The target was a HEPN domain-containing protein with this sequence: MRRDPKAEGLRWLEQAEADRKGGQLLLEGGSYHLACFIAQQVAEKALKAFLYAQGEEIVTGHSVEALCRWAAEYDLEFEALRPEVAPLDGHYLPARYPNSVPDSIPARIYNRAIAVEALRMADRVLELVRRKLREDI

The starting binder was a nanobody (VHH) with this sequence: QWQLVESGGGLVQAGGSLRLSCTASGFASSNYVVGWYRQTAGNEREWVAFILSESMIFYADSVKGRFTISRDNAKNTVYLQMNSLKPEDTAVYYCAAMDVTEDDSAHWGQGTPVTVSS

In silico complex, binder last:
Amino acid sequence: MRRDPKAEGLRWLEQAEADRKGGQLLLEGGSYHLACFIAQQVAEKALKAFLYAQGEEIVTGHSVEALCRWAAEYDLEFEALRPEVAPLDGHYLPARYPNSVPDSIPARIYNRAIAVEALRMADRVLELVRRKLREDI
Amino acid sequence: QWQLVESGGGLVQAGGSLRLSCTASGFASSNYVVGWYRQTAGNEREWVAFILSESMIFYADSVKGRFTISRDNAKNTVYLQMNSLKPEDTAVYYCAAMDVTEDDSAHWGQGTPVTVSS
Repeated sequence: MRRDPKAEGLRWLEQAEADRKGGQLLLEGGSYHLACFIAQQVAEKALKAFLYAQGEEIVTGHSVEALCRWAAEYDLEFEALRPEVAPLDGHYLPARYPNSVPDSIPARIYNRAIAVEALRMADRVLELVRRKLREDI
Repeated sequence: QWQLVESGGGLVQAGGSLRLSCTASGFASSNYVVGWYRQTAGNEREWVAFILSESMIFYADSVKGRFTISRDNAKNTVYLQMNSLKPEDTAVYYCAAMDVTEDDSAHWGQGTPVTVSS
């Protein structure tokens, strides 16, 4: 039996909101590469929250760009958002442990400005999804 | 006001274990964004372990397999179990937390020193 789509969407959004706080804590502690990874995770989960709320039963994938294109099938505001937040895909860590940086990308390359921008992009996704889910789309 | 108090630090021989505690007061029991950081003299603070939820727990590579973070929400306490300690784990350990209800700044404890002798 499928759960209520809006309830499923709100569960995903709640997790994305909590992850956003984790991103801020990582930023404050100087873990800039992990803050960027978490920013991508926040956006991914928020977009999945929206798609589940639309009644999608299985939402897969890690690309913020692709999830925005999928969300745009339901609401064109996501198409306008897509180019502004698609760069978050560069922060996705395909390595198996999210807290690991591949040997070829040293953690010291990341800086605060990069992490702040990544979190700003995540916030834009959160703000749109928050509005759509609370407006009873 | 909100306070974080770390405890459990001390002197231990290499290979030994310590359990650090971080107790929050003034936070609601649902405050769940907490991490452990450490700082050695002359260096920037580095992240050690982080817990968002039961399914979102992260460890720095240098402590993976040796340290375990956990939380007891009823006591507003987060633990860091540190096993197989090495001299390079010597640092001041800080817990840091963010209130999920809109606090924009992290709250930091005063730190608990850990010394691992060889």

The site was a mostly helical surface, where the target's Leu25, Leu26, Leu34, Phe37 and Ile38 formed a hydrophobic patch beside the small Ala18 and Gly22 and the charged Asp19 and Lys21. The nanobody covered it with Val33 from CDR1, Phe50, Leu52 and Phe58 from CDR2, and Met98 and Val100 from CDR3, helped by framework residues including Tyr37, Trp47 and Trp108.

Numbering runs sequentially along each chain and follows no antibody scheme. All structures and binding effects here were computed, not measured.

With glutamate in place of Val33, tryptophan in place of Glu102 and histidine in place of Asp104, the first candidate was predicted to hold the target far more loosely than the starting design. Val33 had rested against target Lys21 and Gly22, while the other two made little or no contact. No reliable pose emerged, but burying a charge at position 33 may have been costly.

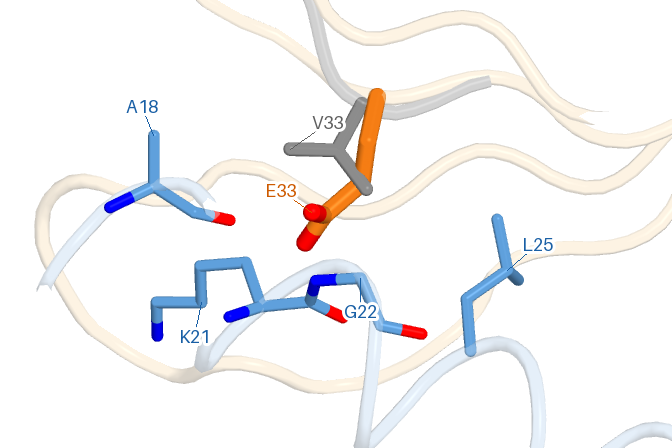
Glutamate in place of Val33, overlaid on the earlier pose near target Lys21 and Gly22, with the old side chain gray, the new one orange and target residues blue. Dashes in these pictures mark polar contacts in a single prediction; some don't hold up in repeat predictions, and the text doesn't count them.

With histidine in place of Val33 and isoleucine in place of Met98, modelled engagement intensified. His33 kept valine's packing and added a hydrogen bond to the backbone of target Ala18, which valine's side chain cannot make. Ile98 retained target Gln24 and Leu25 and also reached Lys21. That lysine gained a backbone hydrogen bond from binder Asp103 and a salt bridge with binder Asp104. Neither change could be credited alone, and both were carried forward as the running best.

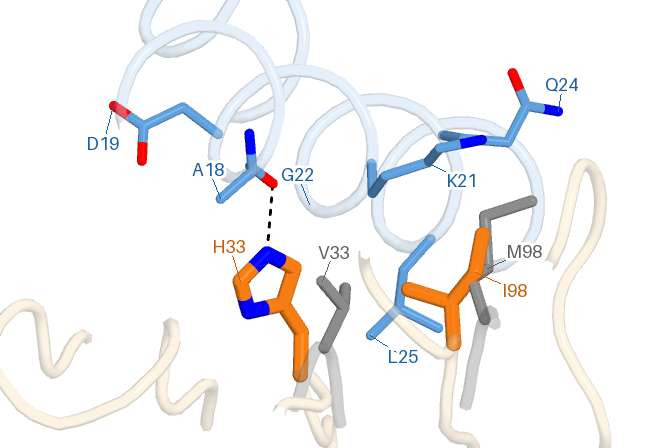
Histidine in place of Val33 and isoleucine in place of Met98, beside target Ala18, Lys21, Gln24 and Leu25.

Under asparagine in place of His33, arginine in place of Ser55 and phenylalanine in place of Ile98, predicted affinity fell steeply. The binder could not be placed with confidence. Ser55 had made no lasting contact, so the likelier causes were asparagine falling short of target Ala18 or phenylalanine crowding target Gln24 and Leu25.

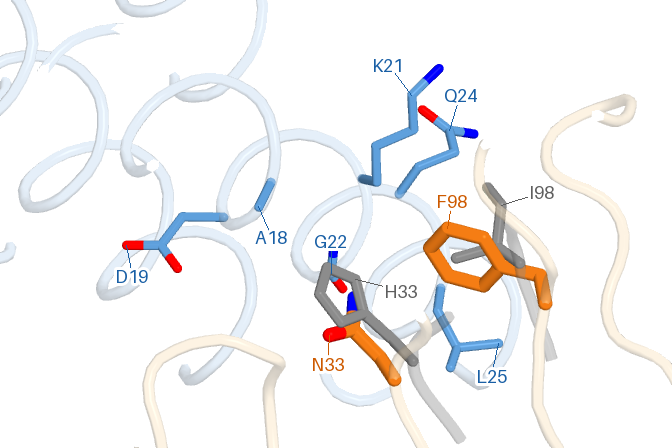
Asparagine in place of His33 and phenylalanine in place of Ile98, near target Ala18, Lys21 and Leu25.

Given arginine in place of Leu52, leucine in place of Phe58 and tyrosine in place of Asp103, the binder was expected to grip much more loosely than the running best. Phe58 had lain against target Leu34, Phe37 and Val101. Losing that ring, or adding a charge near target Ile38, could have hurt, though no dependable structure showed how.

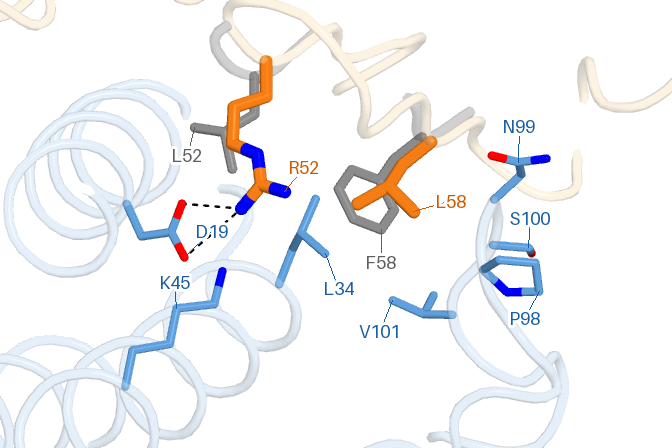
Leucine in place of Phe58 and arginine in place of Leu52, with target Asp19, Leu34 and Val101.

The candidate with valine in place of Phe58 and tryptophan in place of Ile98 saw its computed engagement fade sharply. Its pose was uncertain. Valine was perhaps too short to span target Leu34 and Phe37, and tryptophan too large for the space by target Leu25.

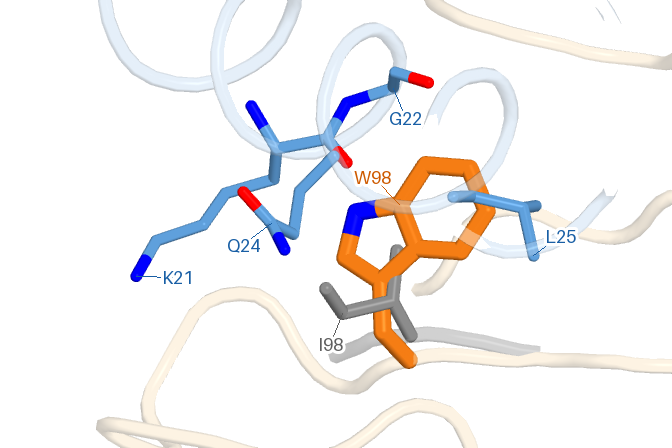
Tryptophan in place of Ile98, overlaid on the earlier pose beside target Lys21, Gln24 and Leu25.

Under arginine in place of His33, valine in place of Leu52 and leucine in place of Ser105, predicted affinity went far down. No convincing complex formed in the model. Leu52 and Ser105 had only grazed the target, which suggested trouble at position 33, where a long arginine may not have fitted against target Ala18 and Gly22.

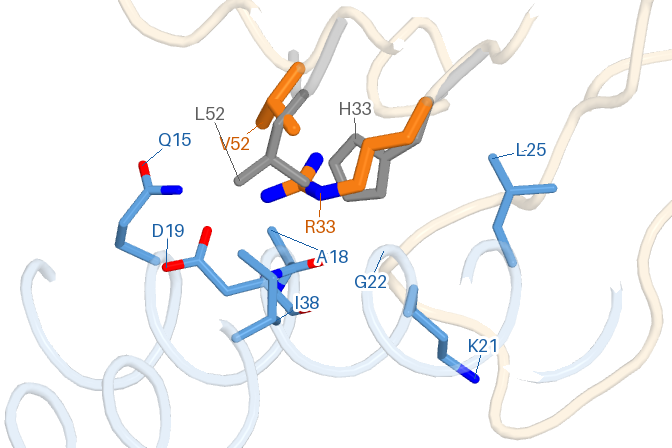
Arginine in place of His33 and valine in place of Leu52, overlaid on the earlier pose near target Ala18, Gly22 and Ile38.

With glutamine in place of Ile57, phenylalanine in place of Ala97 and aspartate in place of Ile98, the modelled hold became far looser. Ile57 had made no steady contact and Ala97 had just brushed target Leu25, whereas Ile98 had packed against it. Lost hydrophobic packing was a plausible cause, but the new arrangement was unresolved.

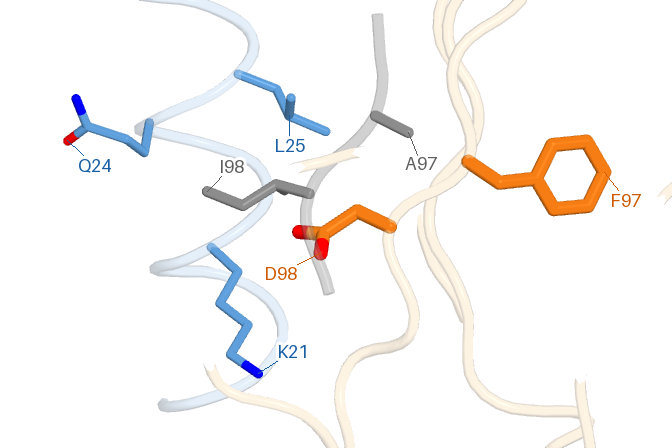
Aspartate in place of Ile98 and phenylalanine in place of Ala97, by target Lys21, Gln24 and Leu25.

For leucine in place of Phe58 and asparagine in place of Ile98, predicted engagement weakened greatly. The candidate, which found no reliable pose, had given up both the ring against target Phe37 and the nonpolar side chain against target Leu25. Either loss might have sufficed.

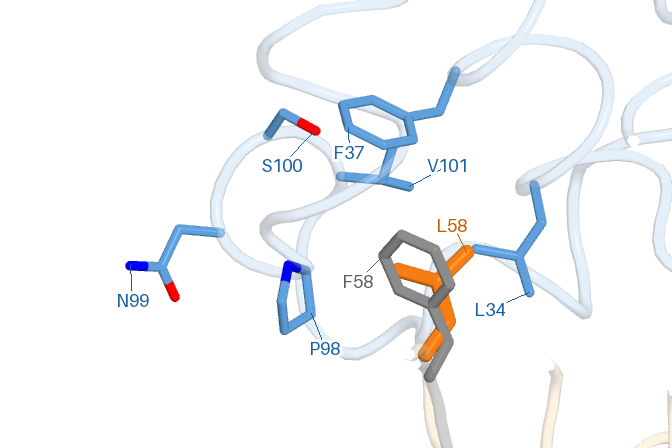
Leucine in place of Phe58, beside target Leu34, Phe37 and Val101.

Under threonine in place of Ala28, leucine in place of Tyr32 and threonine in place of Ser105, computed affinity went down. Neither CDR1 position had a steady target contact before or after, and Thr105 lost serine's light touch on target Gln24 and Glu28. Backbone hydrogen bonding to target Lys21 moved from binder Asp103 to Val100 and Glu102, suggesting that CDR3 had shifted.

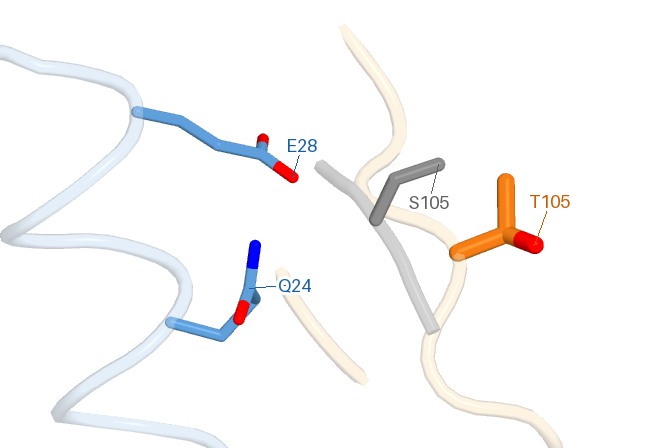
Threonine in place of Ser105, near target Gln24 and Glu28.

With leucine in place of Tyr32 alone, the binder was predicted to hold on more loosely than the running best. Position 32 still stood off the target, yet target Lys21 lost its bonds to binder Asp103 and Asp104 while gaining one to the backbone of Glu102. Tyrosine may have helped indirectly in this design, by supporting the shape of CDR3.

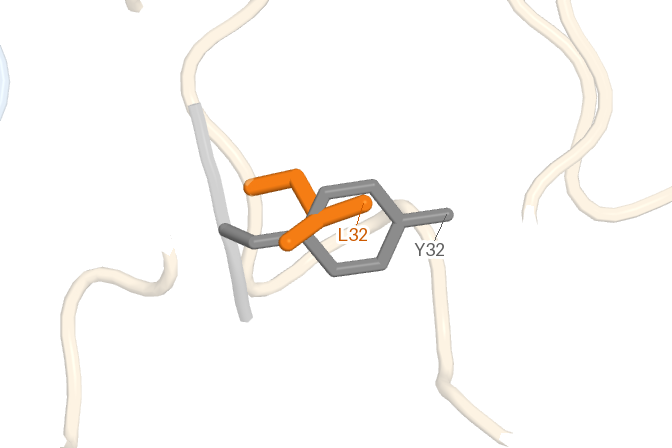
Leucine in place of Tyr32, with no target residue near enough to draw.

With methionine in place of Ala96 and tyrosine in place of Ser105, modelled engagement dropped steeply. The small original residues had skimmed the target, Ala96 at Leu25 and Ser105 at Gln24 and Glu28. Larger ones may have lacked room, although the pose was too uncertain to tell.

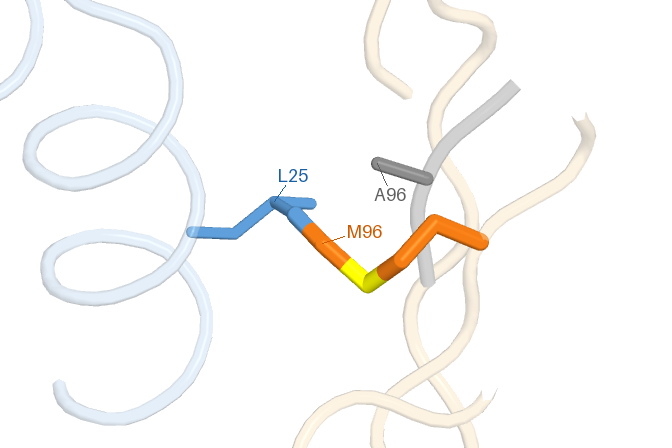
Methionine in place of Ala96, next to target Leu25.

Under aspartate in place of Ala106, expected affinity fell a long way. The backbone of Ala106 had hydrogen-bonded to target Glu28, so the change put one carboxylate near another. Repulsion was a reasonable explanation for the absence of a settled pose.

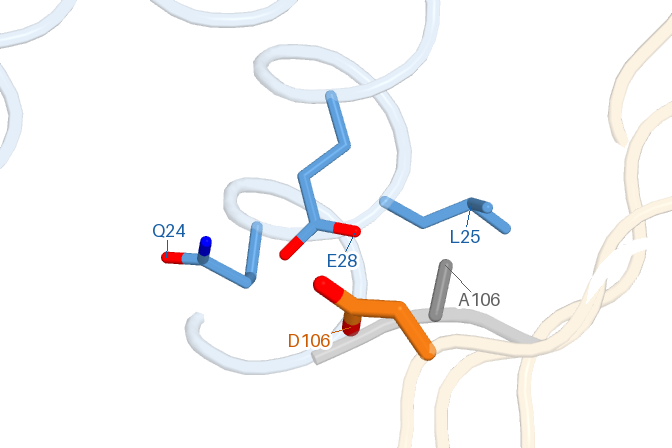
Aspartate in place of Ala106, overlaid on the earlier pose near target Gln24, Leu25 and Glu28.

Given leucine in place of Met56, valine in place of Thr101 and isoleucine in place of Ser105, the binder had a far weaker predicted grip. It could not be positioned reliably. Met56 had lightly touched target Phe37, Gln41, Lys45 and Pro98, and the others had made little or no contact, so the contacts did not explain so large a loss.

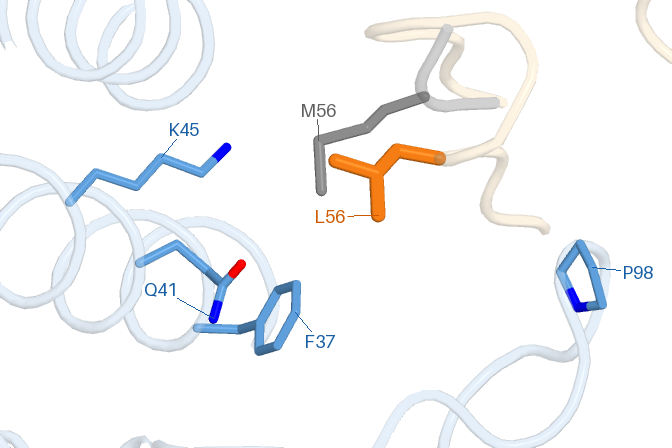
Leucine in place of Met56, near target Phe37, Gln41, Lys45 and Pro98.

With aspartate in place of Ile98 as the sole change, modelled engagement faded sharply, leaving no trustworthy pose. Isoleucine had nestled against target Lys21, Gln24 and Leu25. Despite the nearby lysine, this spot apparently needed nonpolar packing more than an opposite charge.

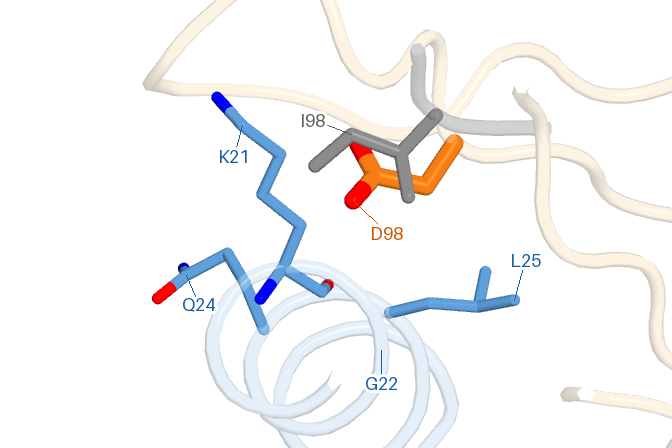
Aspartate in place of Ile98, beside target Lys21, Gln24 and Leu25.

Under arginine in place of Met56, computed affinity went up. Methionine's glancing contacts gave way to a salt bridge with target Asp19, and binder Tyr37 gained packing against target Leu25. Arginine also came near the positive target Lys45, but the gains apparently outweighed that repulsion. Arg56 joined His33 and Ile98 in the running best.

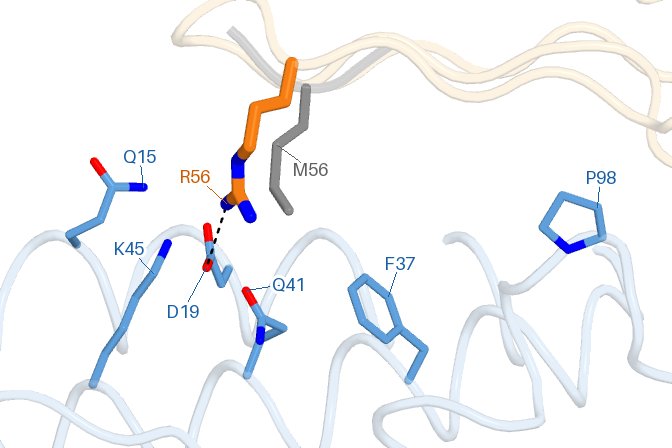
Arginine in place of Met56, near target Asp19, Gln41 and Lys45.

With leucine in place of Tyr32, phenylalanine in place of Leu52 and serine in place of Asp99, the binder was predicted to hold on more tightly than the running best. Leu52 had only grazed target Asp19 and Gly22, whereas Phe52 settled against the hydrophobic target Ile38. Position 32 stayed clear of the target, and position 99 still just brushed target Lys21, whose backbone partner switched from binder Asp103 to Glu102. Binder Tyr37 and Phe50 lost some packing. The new ring plausibly helped, though its effect was not isolated, and all three changes were carried forward.

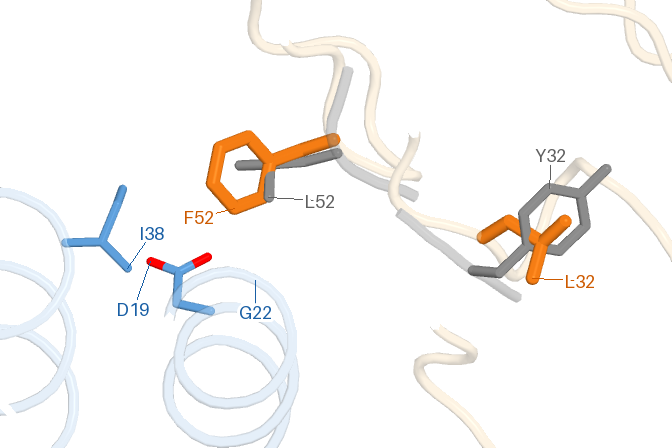
Phenylalanine in place of Leu52 and leucine in place of Tyr32, with target Asp19, Gly22 and Ile38.

With tyrosine in place of Phe52, computed engagement weakened greatly. Tyr52 kept target Ile38 and also pressed against Asp19. Elsewhere, binder Tyr37 and Phe50 gained contacts, but Phe58 lost target Leu34, Val100 lost target Ala18, and binder Asp61 approached the like-charged target Asp103. Making room for the hydroxyl may have nudged the whole binder out of position.

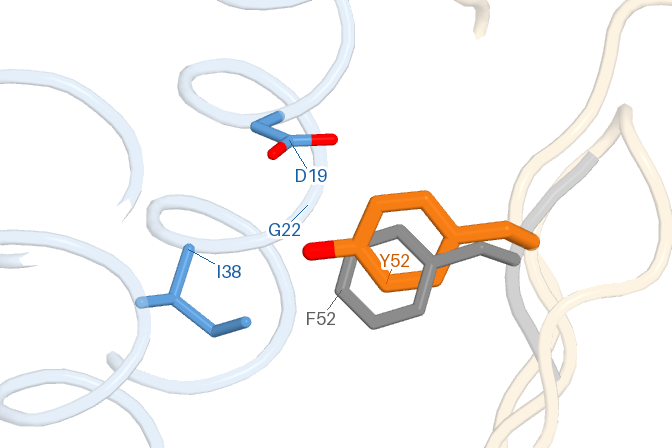
Tyrosine in place of Phe52, near target Asp19, Gly22 and Ile38.

Under methionine in place of Arg56, aspartate in place of Ser99 and leucine in place of Ala106, predicted affinity went far down. The pose was uncertain, but the candidate had surrendered the salt bridge to target Asp19 and added bulk where alanine had skimmed target Leu25 and Glu28. Either could have contributed.

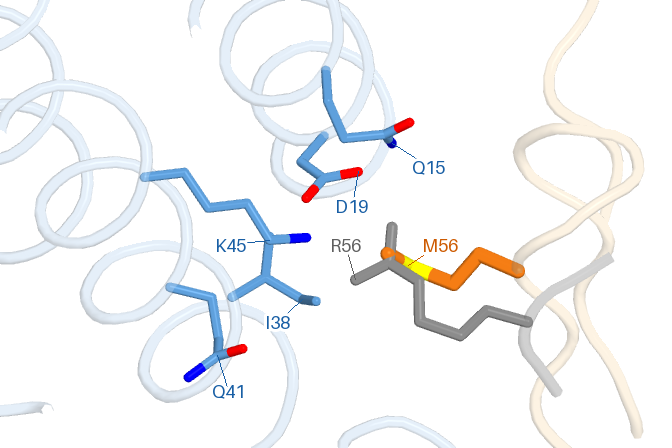
Methionine in place of Arg56, near target Asp19, Gln41 and Lys45.

The overall best carried Leu32, His33, Phe52, Arg56, Ile98 and Ser99. It had a confidently modelled interface and was predicted to bind far better than the starting design. Its sequence was: QWQLVESGGGLVQAGGSLRLSCTASGFASSNLHVGWYRQTAGNEREWVAFIFSESRIFYADSVKGRFTISRDNAKNTVYLQMNSLKPEDTAVYYCAAISVTEDDSAHWGQGTPVTVSS

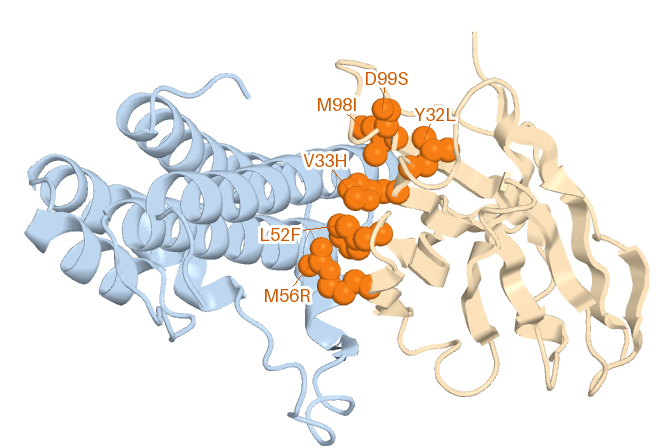
The whole final complex, with the target pale blue, the binder pale orange and side chains that differ from the start as orange spheres.

The predictions favored a binder that covered the target's hydrophobic patch with phenylalanines at 50, 52 and 58 and a medium-sized nonpolar side chain at 98, flanked by framework Tyr37, Trp47 and Trp108. Around that core, they favored histidine at 33 for the backbone of target Ala18, arginine at 56 for target Asp19, and an acidic CDR3 residue for target Lys21. They clearly disfavored aspartate at 98 or 106 and tyrosine at 52. Less certainly, because the changes came in groups, they also disfavored glutamate or arginine at 33, smaller side chains at 58, aromatic rings at 98, and added bulk at 96, 97, 105 or 106.